# Side-chain changes in a minibinder against a FAS1-like dehydratase domain

A single phenylalanine, carried on a helix, stands out in a site otherwise built mostly from strands and loops. The site belongs to the target, a FAS1-like dehydratase domain-containing protein from a Chloroflexota bacterium. All structures and binding outcomes here are computed, and none is measured in an assay.

Target sequence: MPDSIVTADMQAMIGREVDEGLSEVTTTGCRLFARAVGHTDPIFYDDAAARGRGYRGIVAPPGYLGTSVDHPERPSSGTIPTPITESHIPYRRILDAGSSYEYLQPVVAGDVIASRSQITRYEERIGSIGPMLITYHQTSYTRQDGTLVARMFGHVIHY

Starting 63-residue binder: GLRVRIDKEPLPGDRIRVRVLVITPDGRVFESTVRLPLEPDQTLQVFVRLLPDGSVEVVIIVR

Predicted starting complex, target first:
């Protein structure tokens, strides 16, 4: 019988939330992100245009949920816990293999976004290049008034 | 709201397959698949642009 590499300690981590800290959505951040990706809609650049369309301010483009407020020498609680550092796991290559985003409410310049993440499950699988460990996780994004603005569901492959 | 799914699968020879699925708020579905080299120490970012005519562009950046 094949032995699982998912330990009881790993299973105990399922559902434990990690506070990934705060991110500030800034006017410069919205504009730089929009320019880098190639968005042209004025709502990502021009406050008057965004407000004229009914938004609270310059809109954060899809994929931009702010810039971390962390000091570089005092890191946040970090990202979702990864199993790669466990000595018993033989896989050393890692791929951030999937993400599904749901954008539930507009996010605008001036918003402060809190994110909280958790591991939801593990899966051991034989892929096209051999055995893999897949870690599934999710993140909730809330703005300063407590409103849920986005959710992400993702998975990471160790191989 | 807008839903974006990005799937990446490792392939032999330091390559990956990227599949992007976008579901617009009105339920339209867009899908794109590409293969590209990605060395173990590189990262890949995938972004989605929803264009004014209702179409979708996928932007892939390798760093």
């Amino acid at each position: 019988m094949p032995d699982s590499i998912v330990t009881a300690d790993m299973q105990a981590m399922i559902g434990r939330e990690v506070d990934e800290g705060l991110s500030e959505v800034t006017t410069t951040g919205c504009r730089l992100f929009a320019r880098a990706v190639g968005h042209t809609d004025p709502i990502f650049y021009d406050d008057a245009a965004a407000r004229g369309r009914g938004y609270r301010g310059i809109v954060a483009p899809p994929g931009y949920l702010g810039t971390s407020v962390d000091h570089p020498e005092r890191p946040s609680s970090g990202t979702i816990p990864t199993p790669i550092t466990e000595s018993h796991i033989p896989y050393r290559r890692i791929l951030d293999a999937g993400s599904s985003y749901e954008y539930l409410q507009p996010v605008v310049a001036g918003d402060v976004i809190a994110s909280r993440s958790q591991i939801t499950r593990y899966e051991e699988r034989i892929g096209s290049i051999g055995p893999m460990l897949i870690t599934y996780h999710q993140t909730s994004y809330t703005r300063q008034d407590g409103t849920l603005v986005a959710r992400m569901f993702g998975h990471v492959i160790h191989y | 709201g807008l839903r974006v799914r990005i799937d990446k699968e490792p392939l032999p020879g330091d390559r990956i397959r990227v599949r992007v699925l976008v579901i617009t708020p009105d339920g339209r579905v867009f899908e794109s698949t590409v293969r590209l080299p990605l060395e173990p120490d590189q990262t890949l970012q995938v972004f989605v642009r929803l264009l004014p005519d209702g179409s979708v562009e996928v932007v892939i950046i390798v760093r």

Each trial changes the reference, the best design so far, and is compared with it. The starting design is the first reference and has no reliably predicted position on the target.

## Trial 1: V4W and R49N

V4W with R49N is disfavored by the calculation. The changes enlarge a side chain in the binder's first strand and remove a positive charge from its fourth. Neither design docks convincingly, so contacts cannot explain the result.

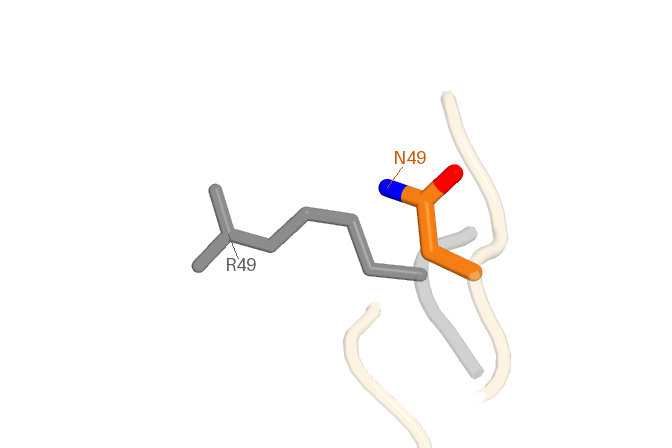
R49N, with the old binder laid onto the new pose; close-ups show old side chains in gray, new ones in orange and target residues in blue, though none is near enough here. Throughout, dashed lines are the polar contacts of just the one model drawn; the text counts only contacts that most of the models share.

## Trial 2: V4W

Alone, V4W also comes out behind in the prediction. The bulky indole is therefore unhelpful even with binder Arg49 intact, although the placement remains too uncertain to show why.

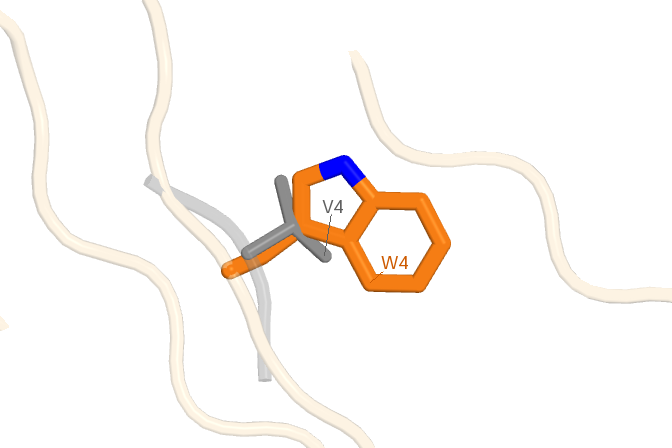
V4W, with the old binder laid onto the new pose and no target residue near enough to draw.

## Trial 3: K8V and P12W

The calculation disfavors K8V with P12W. The binder loses a first-strand charge and trades a loop proline for a large aromatic residue. No dependable pose emerges, and the two effects cannot be separated.

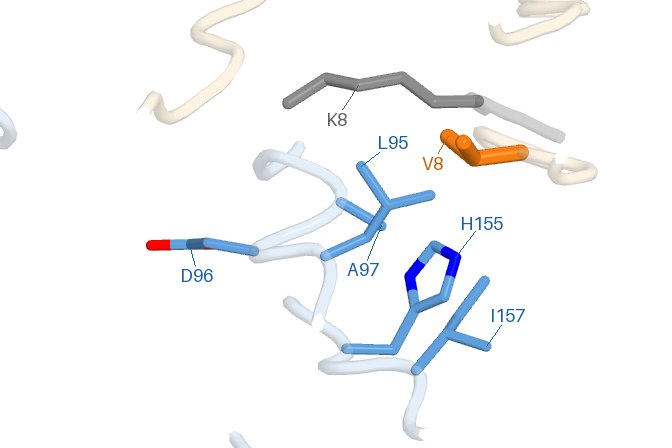
K8V with target Leu95, Asp96, Ala97, His155 and Ile157.

## Trial 4: R5H

R5H comes out ahead in the prediction and becomes the reference. The binder now has a defined pose, with His5 in its first strand packing against target Ser100 and hydrogen bonding to it. A compact imidazole plausibly suits this small hydroxyl better than a long, flexible arginine does.

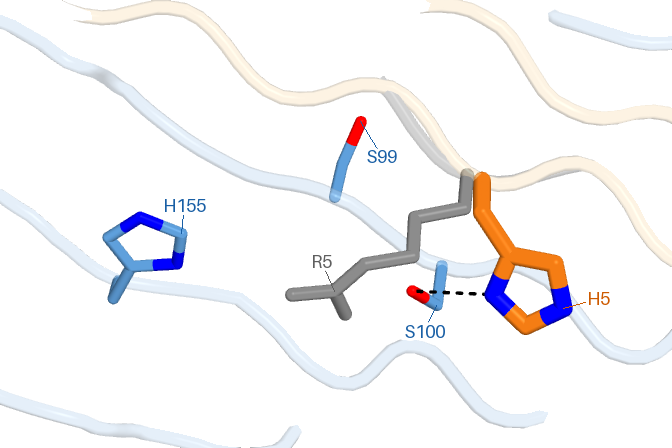
R5H with target Ser99, Ser100 and His155.

## Trial 5: F47V

F47V is disfavored by the calculation. Phe47, in the binder's fourth strand, rests against the target's helical Phe33 and Val37, whereas the valine variant has no reliable placement. Valine is probably too small to cover this hydrophobic patch.

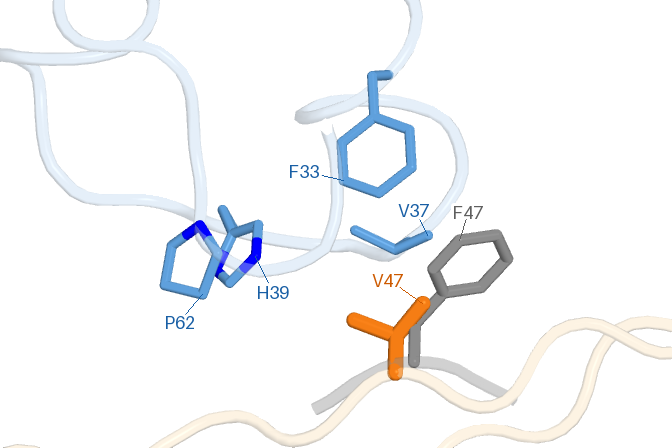
F47V with target Phe33, Val37, His39 and Pro62.

## Trial 6: V4T

In the prediction, V4T comes out behind. Binder Val4 shares a backbone hydrogen bond with target Tyr101, and the pose becomes uncertain with threonine. Since the two side chains have similar shapes, the added hydroxyl may be the liability.

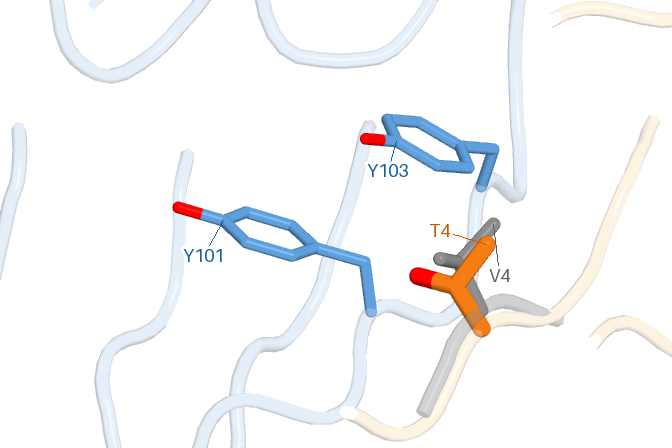
V4T, laid onto the earlier design's pose, with target Tyr101 and Tyr103.

## Trial 7: H5L

The calculation strongly disfavors H5L. Leucine cannot make the side-chain hydrogen bond from binder His5 to target Ser100, and the binder no longer docks convincingly. Hydrophobic bulk appears to be no substitute for that polar contact.

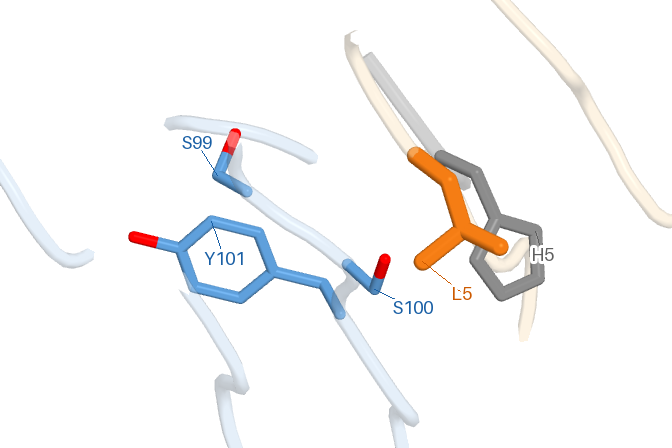
H5L, laid onto the earlier design's pose, with target Ser99, Ser100 and Tyr101.

## Trial 8: I6V

I6V comes out behind in the prediction. Binder Ile6 pairs with target Ser99 through the backbone, and the variant lacks a dependable pose. Valine offers the same backbone groups, so this contact does not explain the loss.

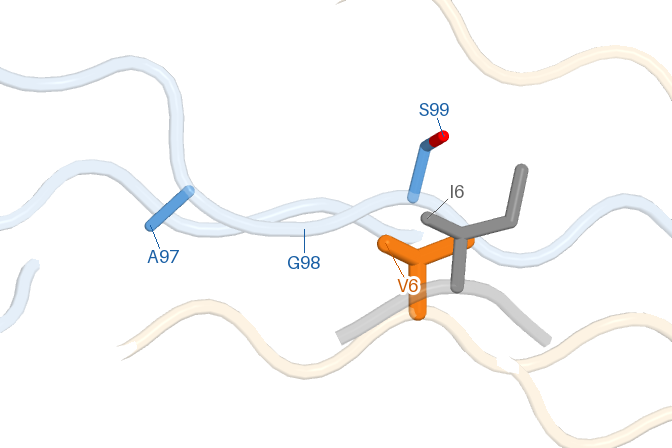
I6V with target Ala97, Gly98 and Ser99.

## Trial 9: V48I

V48I is strongly favored by the calculation and is carried forward. Val48, in the binder's fourth strand, only grazes target His39 and Pro62, while Ile48 packs against Pro62. The extra carbon likely closes a gap beside the nonpolar proline ring.

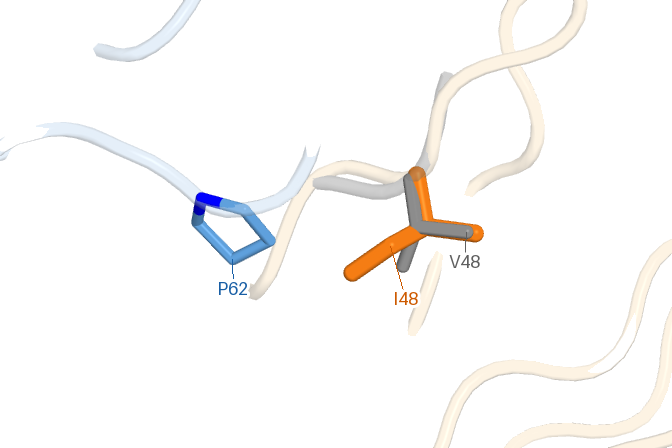
V48I with target Pro62.

## Trial 10: I6V

Repeated on the reference containing Ile48, I6V comes out level in the prediction and is not kept. The backbone bond to target Ser99 survives this time. Better packing elsewhere may let the binder tolerate the shorter side chain.

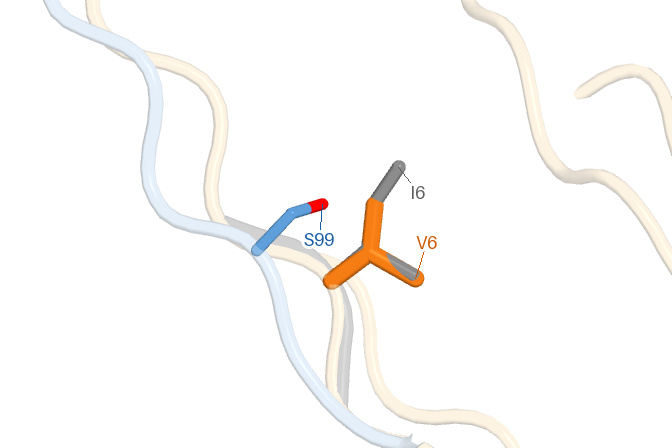
I6V with target Ser99.

## Trial 11: E9Q

The calculation is essentially indifferent to E9Q, and the reference stands. Binder Glu9 brushes target Leu95 and Ser128, and Gln9 instead brushes Met132 and Ile157, while binder Pro10 loses its packing on Met132. The charge at this first-strand position seems to matter little.

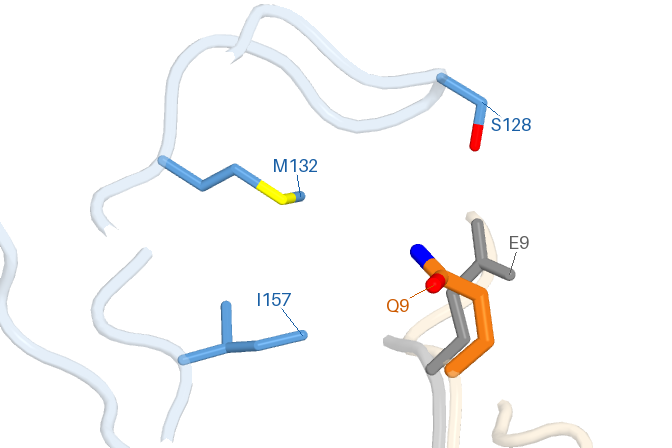
E9Q with target Ser128, Met132 and Ile157.

## Trial 12: P10R and P12A

P10R with P12A is neither favored nor disfavored, and is not retained. Binder Pro10 packs against target Leu95, Ile129, Met132 and Tyr159, but Arg10 only skims Leu95 and Tyr159. Ala12 gives up the loop proline's contacts with target Ser128 and Ile129, and binder Ile16 leaves Leu95. The even outcome suggests that this packing is partly dispensable.

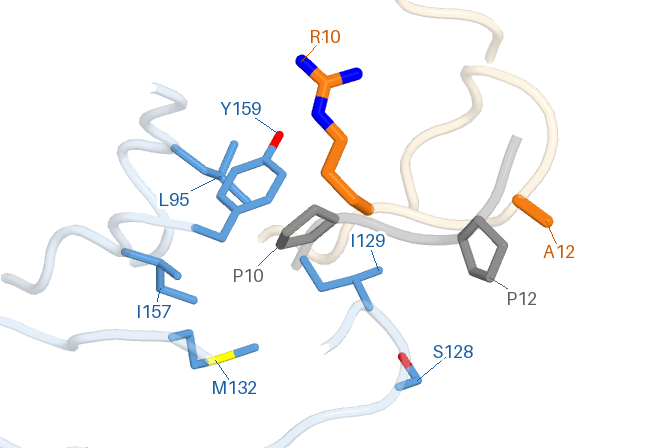
P10R and P12A with target Leu95, Ser128, Ile129, Met132, Ile157 and Tyr159.

## Trial 13: G1S and D7L

Together, G1S and D7L come out ahead in the prediction, giving a new reference. Binder Gly1 hardly meets target Tyr103, whereas Ser1 hydrogen bonds to Glu102 and packs against Leu104. Leu7 gives up the aspartate's hydrogen bond to target His155 and lies loosely by Ala97 and His155. Binder Pro10 also loses contact with Met132. The terminal bond may help, but neither change is tested alone.

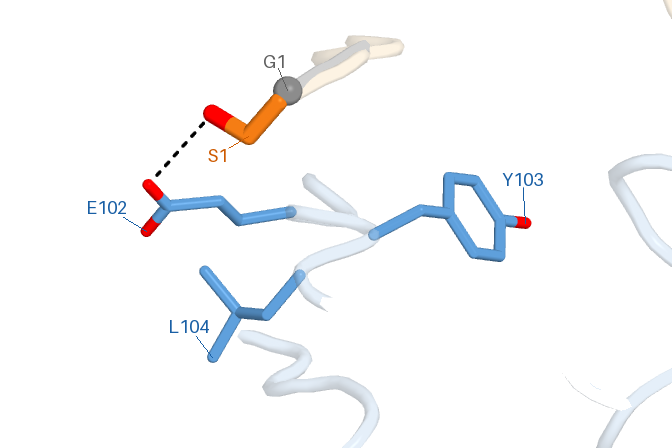
G1S with target Glu102, Tyr103 and Leu104.

## Trial 14: R3H

R3H is disfavored by the calculation. Both side chains pack against target Glu102 from the binder's first strand, but the variant loses the bond from Ser1 to that glutamate. New contacts from binder residues 48 to 50 to target Gly38 and His39 do not compensate. Arginine's positive charge may better complement the acidic neighbor.

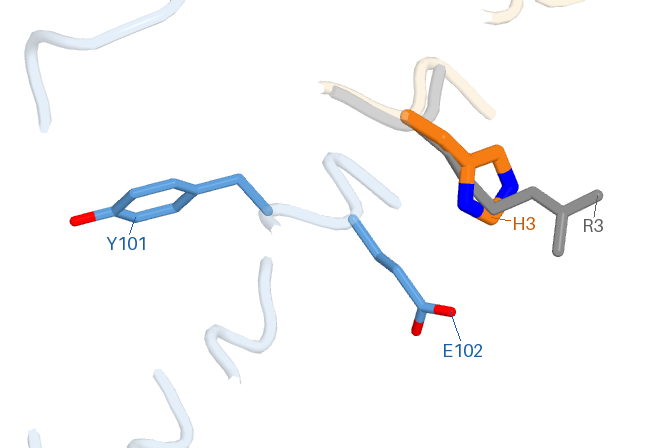
R3H with target Tyr101 and Glu102.

## Trial 15: P10Y and I16L

The pair P10Y and I16L comes out far behind in the prediction. In the reference, binder Pro10 lies against target Leu95, Ile129 and Tyr159, and second-strand Ile16 also meets Leu95. The variant cannot be placed reliably. Crowding by tyrosine or altered packing by leucine could each be responsible.

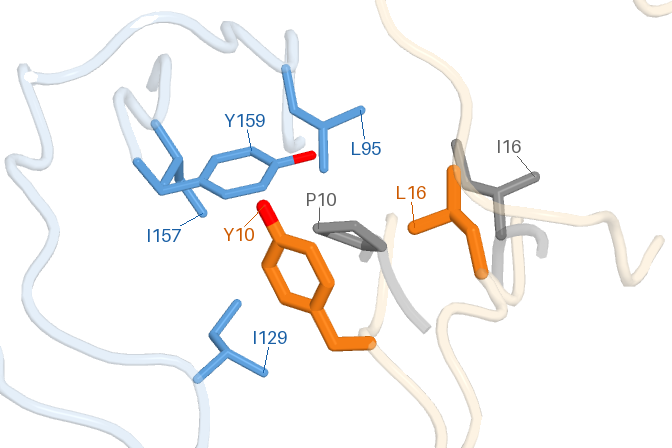
P10Y and I16L with target Leu95, Ile129, Ile157 and Tyr159.

## Trial 16: K8A

K8A is heavily disfavored by the calculation. Binder Ala8 keeps the packing on target Leu95 and Ala97 and the backbone bond to Ala97, but cannot reach the Asp96 backbone as the lysine amine does. Binder Arg49 also stops packing on target Val37. The variant gains a salt bridge from binder Asp14 to target Arg93 and hydrogen bonds to target Gly38 and His39, so the lost contacts apparently matter more than these.

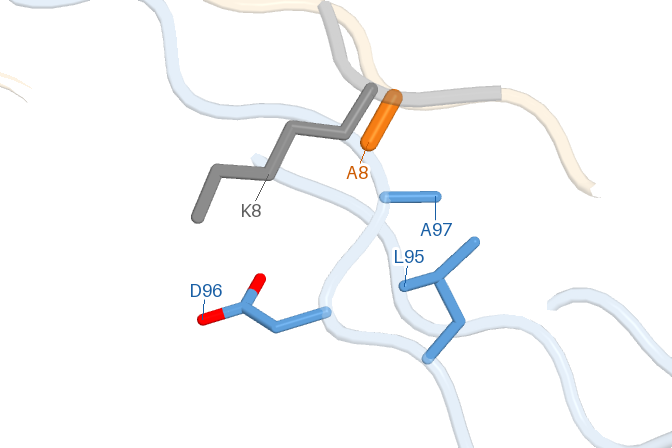
K8A with target Leu95, Asp96 and Ala97.

## Trial 17: R3N

The prediction puts R3N far behind. Binder Arg3 packs against target Glu102, and with asparagine the pose is no longer dependable. As with histidine, a shorter, largely neutral replacement fares worse, which suggests that length or charge matters here.

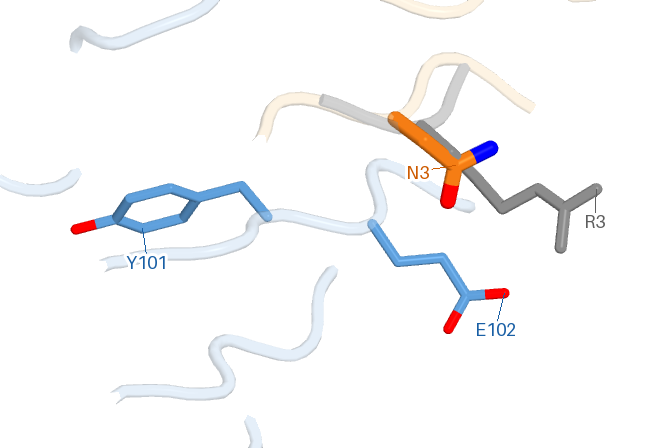
R3N with target Tyr101 and Glu102.

## Trial 18: L44V

The calculation favors L44V, which joins the reference. Neither side chain at this fourth-strand position makes steady contact with the target. Elsewhere, target Arg93 gains a salt bridge with binder Asp14 and a hydrogen bond with the backbone of binder Leu38. The effect is presumably indirect, perhaps because β-branched valine steadies the strand and helps position the loops.

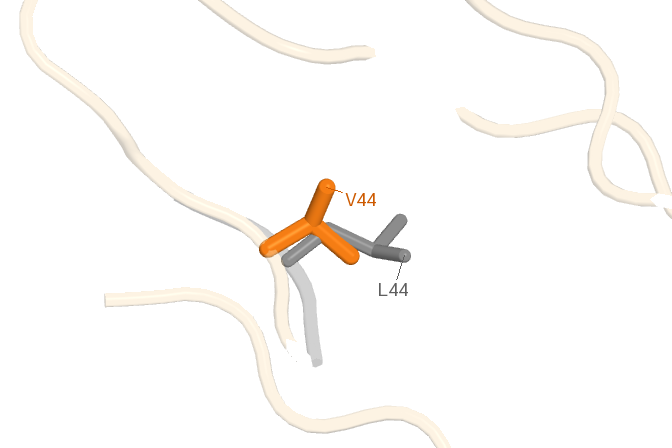
L44V, with no target residue near enough to draw.

## Trial 19: H5R and I48V

H5R with I48V comes out far behind in the prediction. Binder Arg5 still packs against target Ser100 but lacks the hydrogen bond, and Val48 leaves Pro62 to graze Val37 and His39. Their shares are not separable here, though each reverses a change that was favored alone.

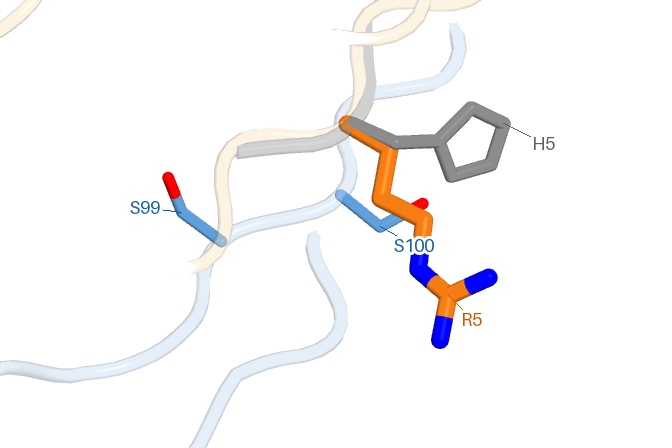
H5R with target Ser99 and Ser100.

## The final design

The best design is the reference from trial 18, carrying G1S, R5H, D7L, L44V and V48I. It comes out far ahead of the start in the prediction, with a confidently modelled interface.

Final sequence: SLRVHILKEPLPGDRIRVRVLVITPDGRVFESTVRLPLEPDQTVQVFIRLLPDGSVEVVIIVR

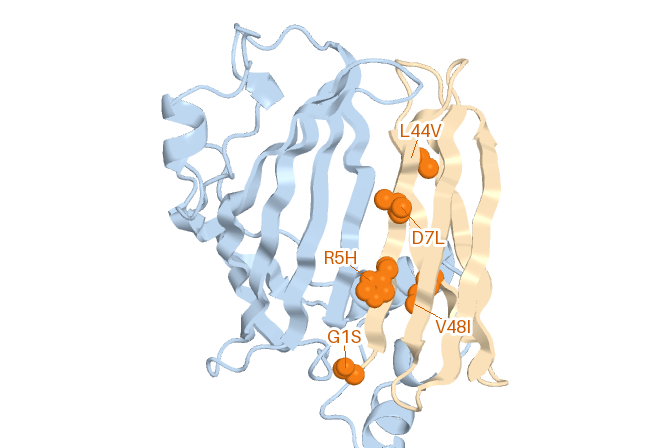
The final complex, with the target in pale blue, the binder in pale orange and side chains that differ from the start as orange spheres.

## What the target wants from a binder

The predictions favor a binder strand that pairs with the target's strand, joining the backbones of binder Leu2, Val4, Ile6 and Lys8 to target Tyr103, Tyr101, Ser99 and Ala97, respectively. Along it, they favor a long, positive side chain at position 3 beside target Glu102, a small nonpolar one at 4, histidine at 5 to bond with target Ser100, and lysine at 8 to reach the backbone of target Asp96. Ser1 and Leu7 are supported only as a pair.

On the binder's fourth strand, the predictions favor an aromatic ring at 47 against target Phe33 and Val37, and isoleucine at 48 to reach target Pro62, with Arg49 lying along target Val37 to His39. Valine at 44 is favored without steady target contact, and accompanies the engagement of target Arg93 by the binder's loops.

The calculation disfavors shortening binder residues 3, 8, 47 or 48, placing tryptophan or threonine at 4, and using leucine or arginine at 5. Position 9 and, once Ile48 is present, position 6 accept the conservative changes tried. The region around 10 and 12 tolerates P10R with P12A, but P10Y with I16L is strongly disfavored.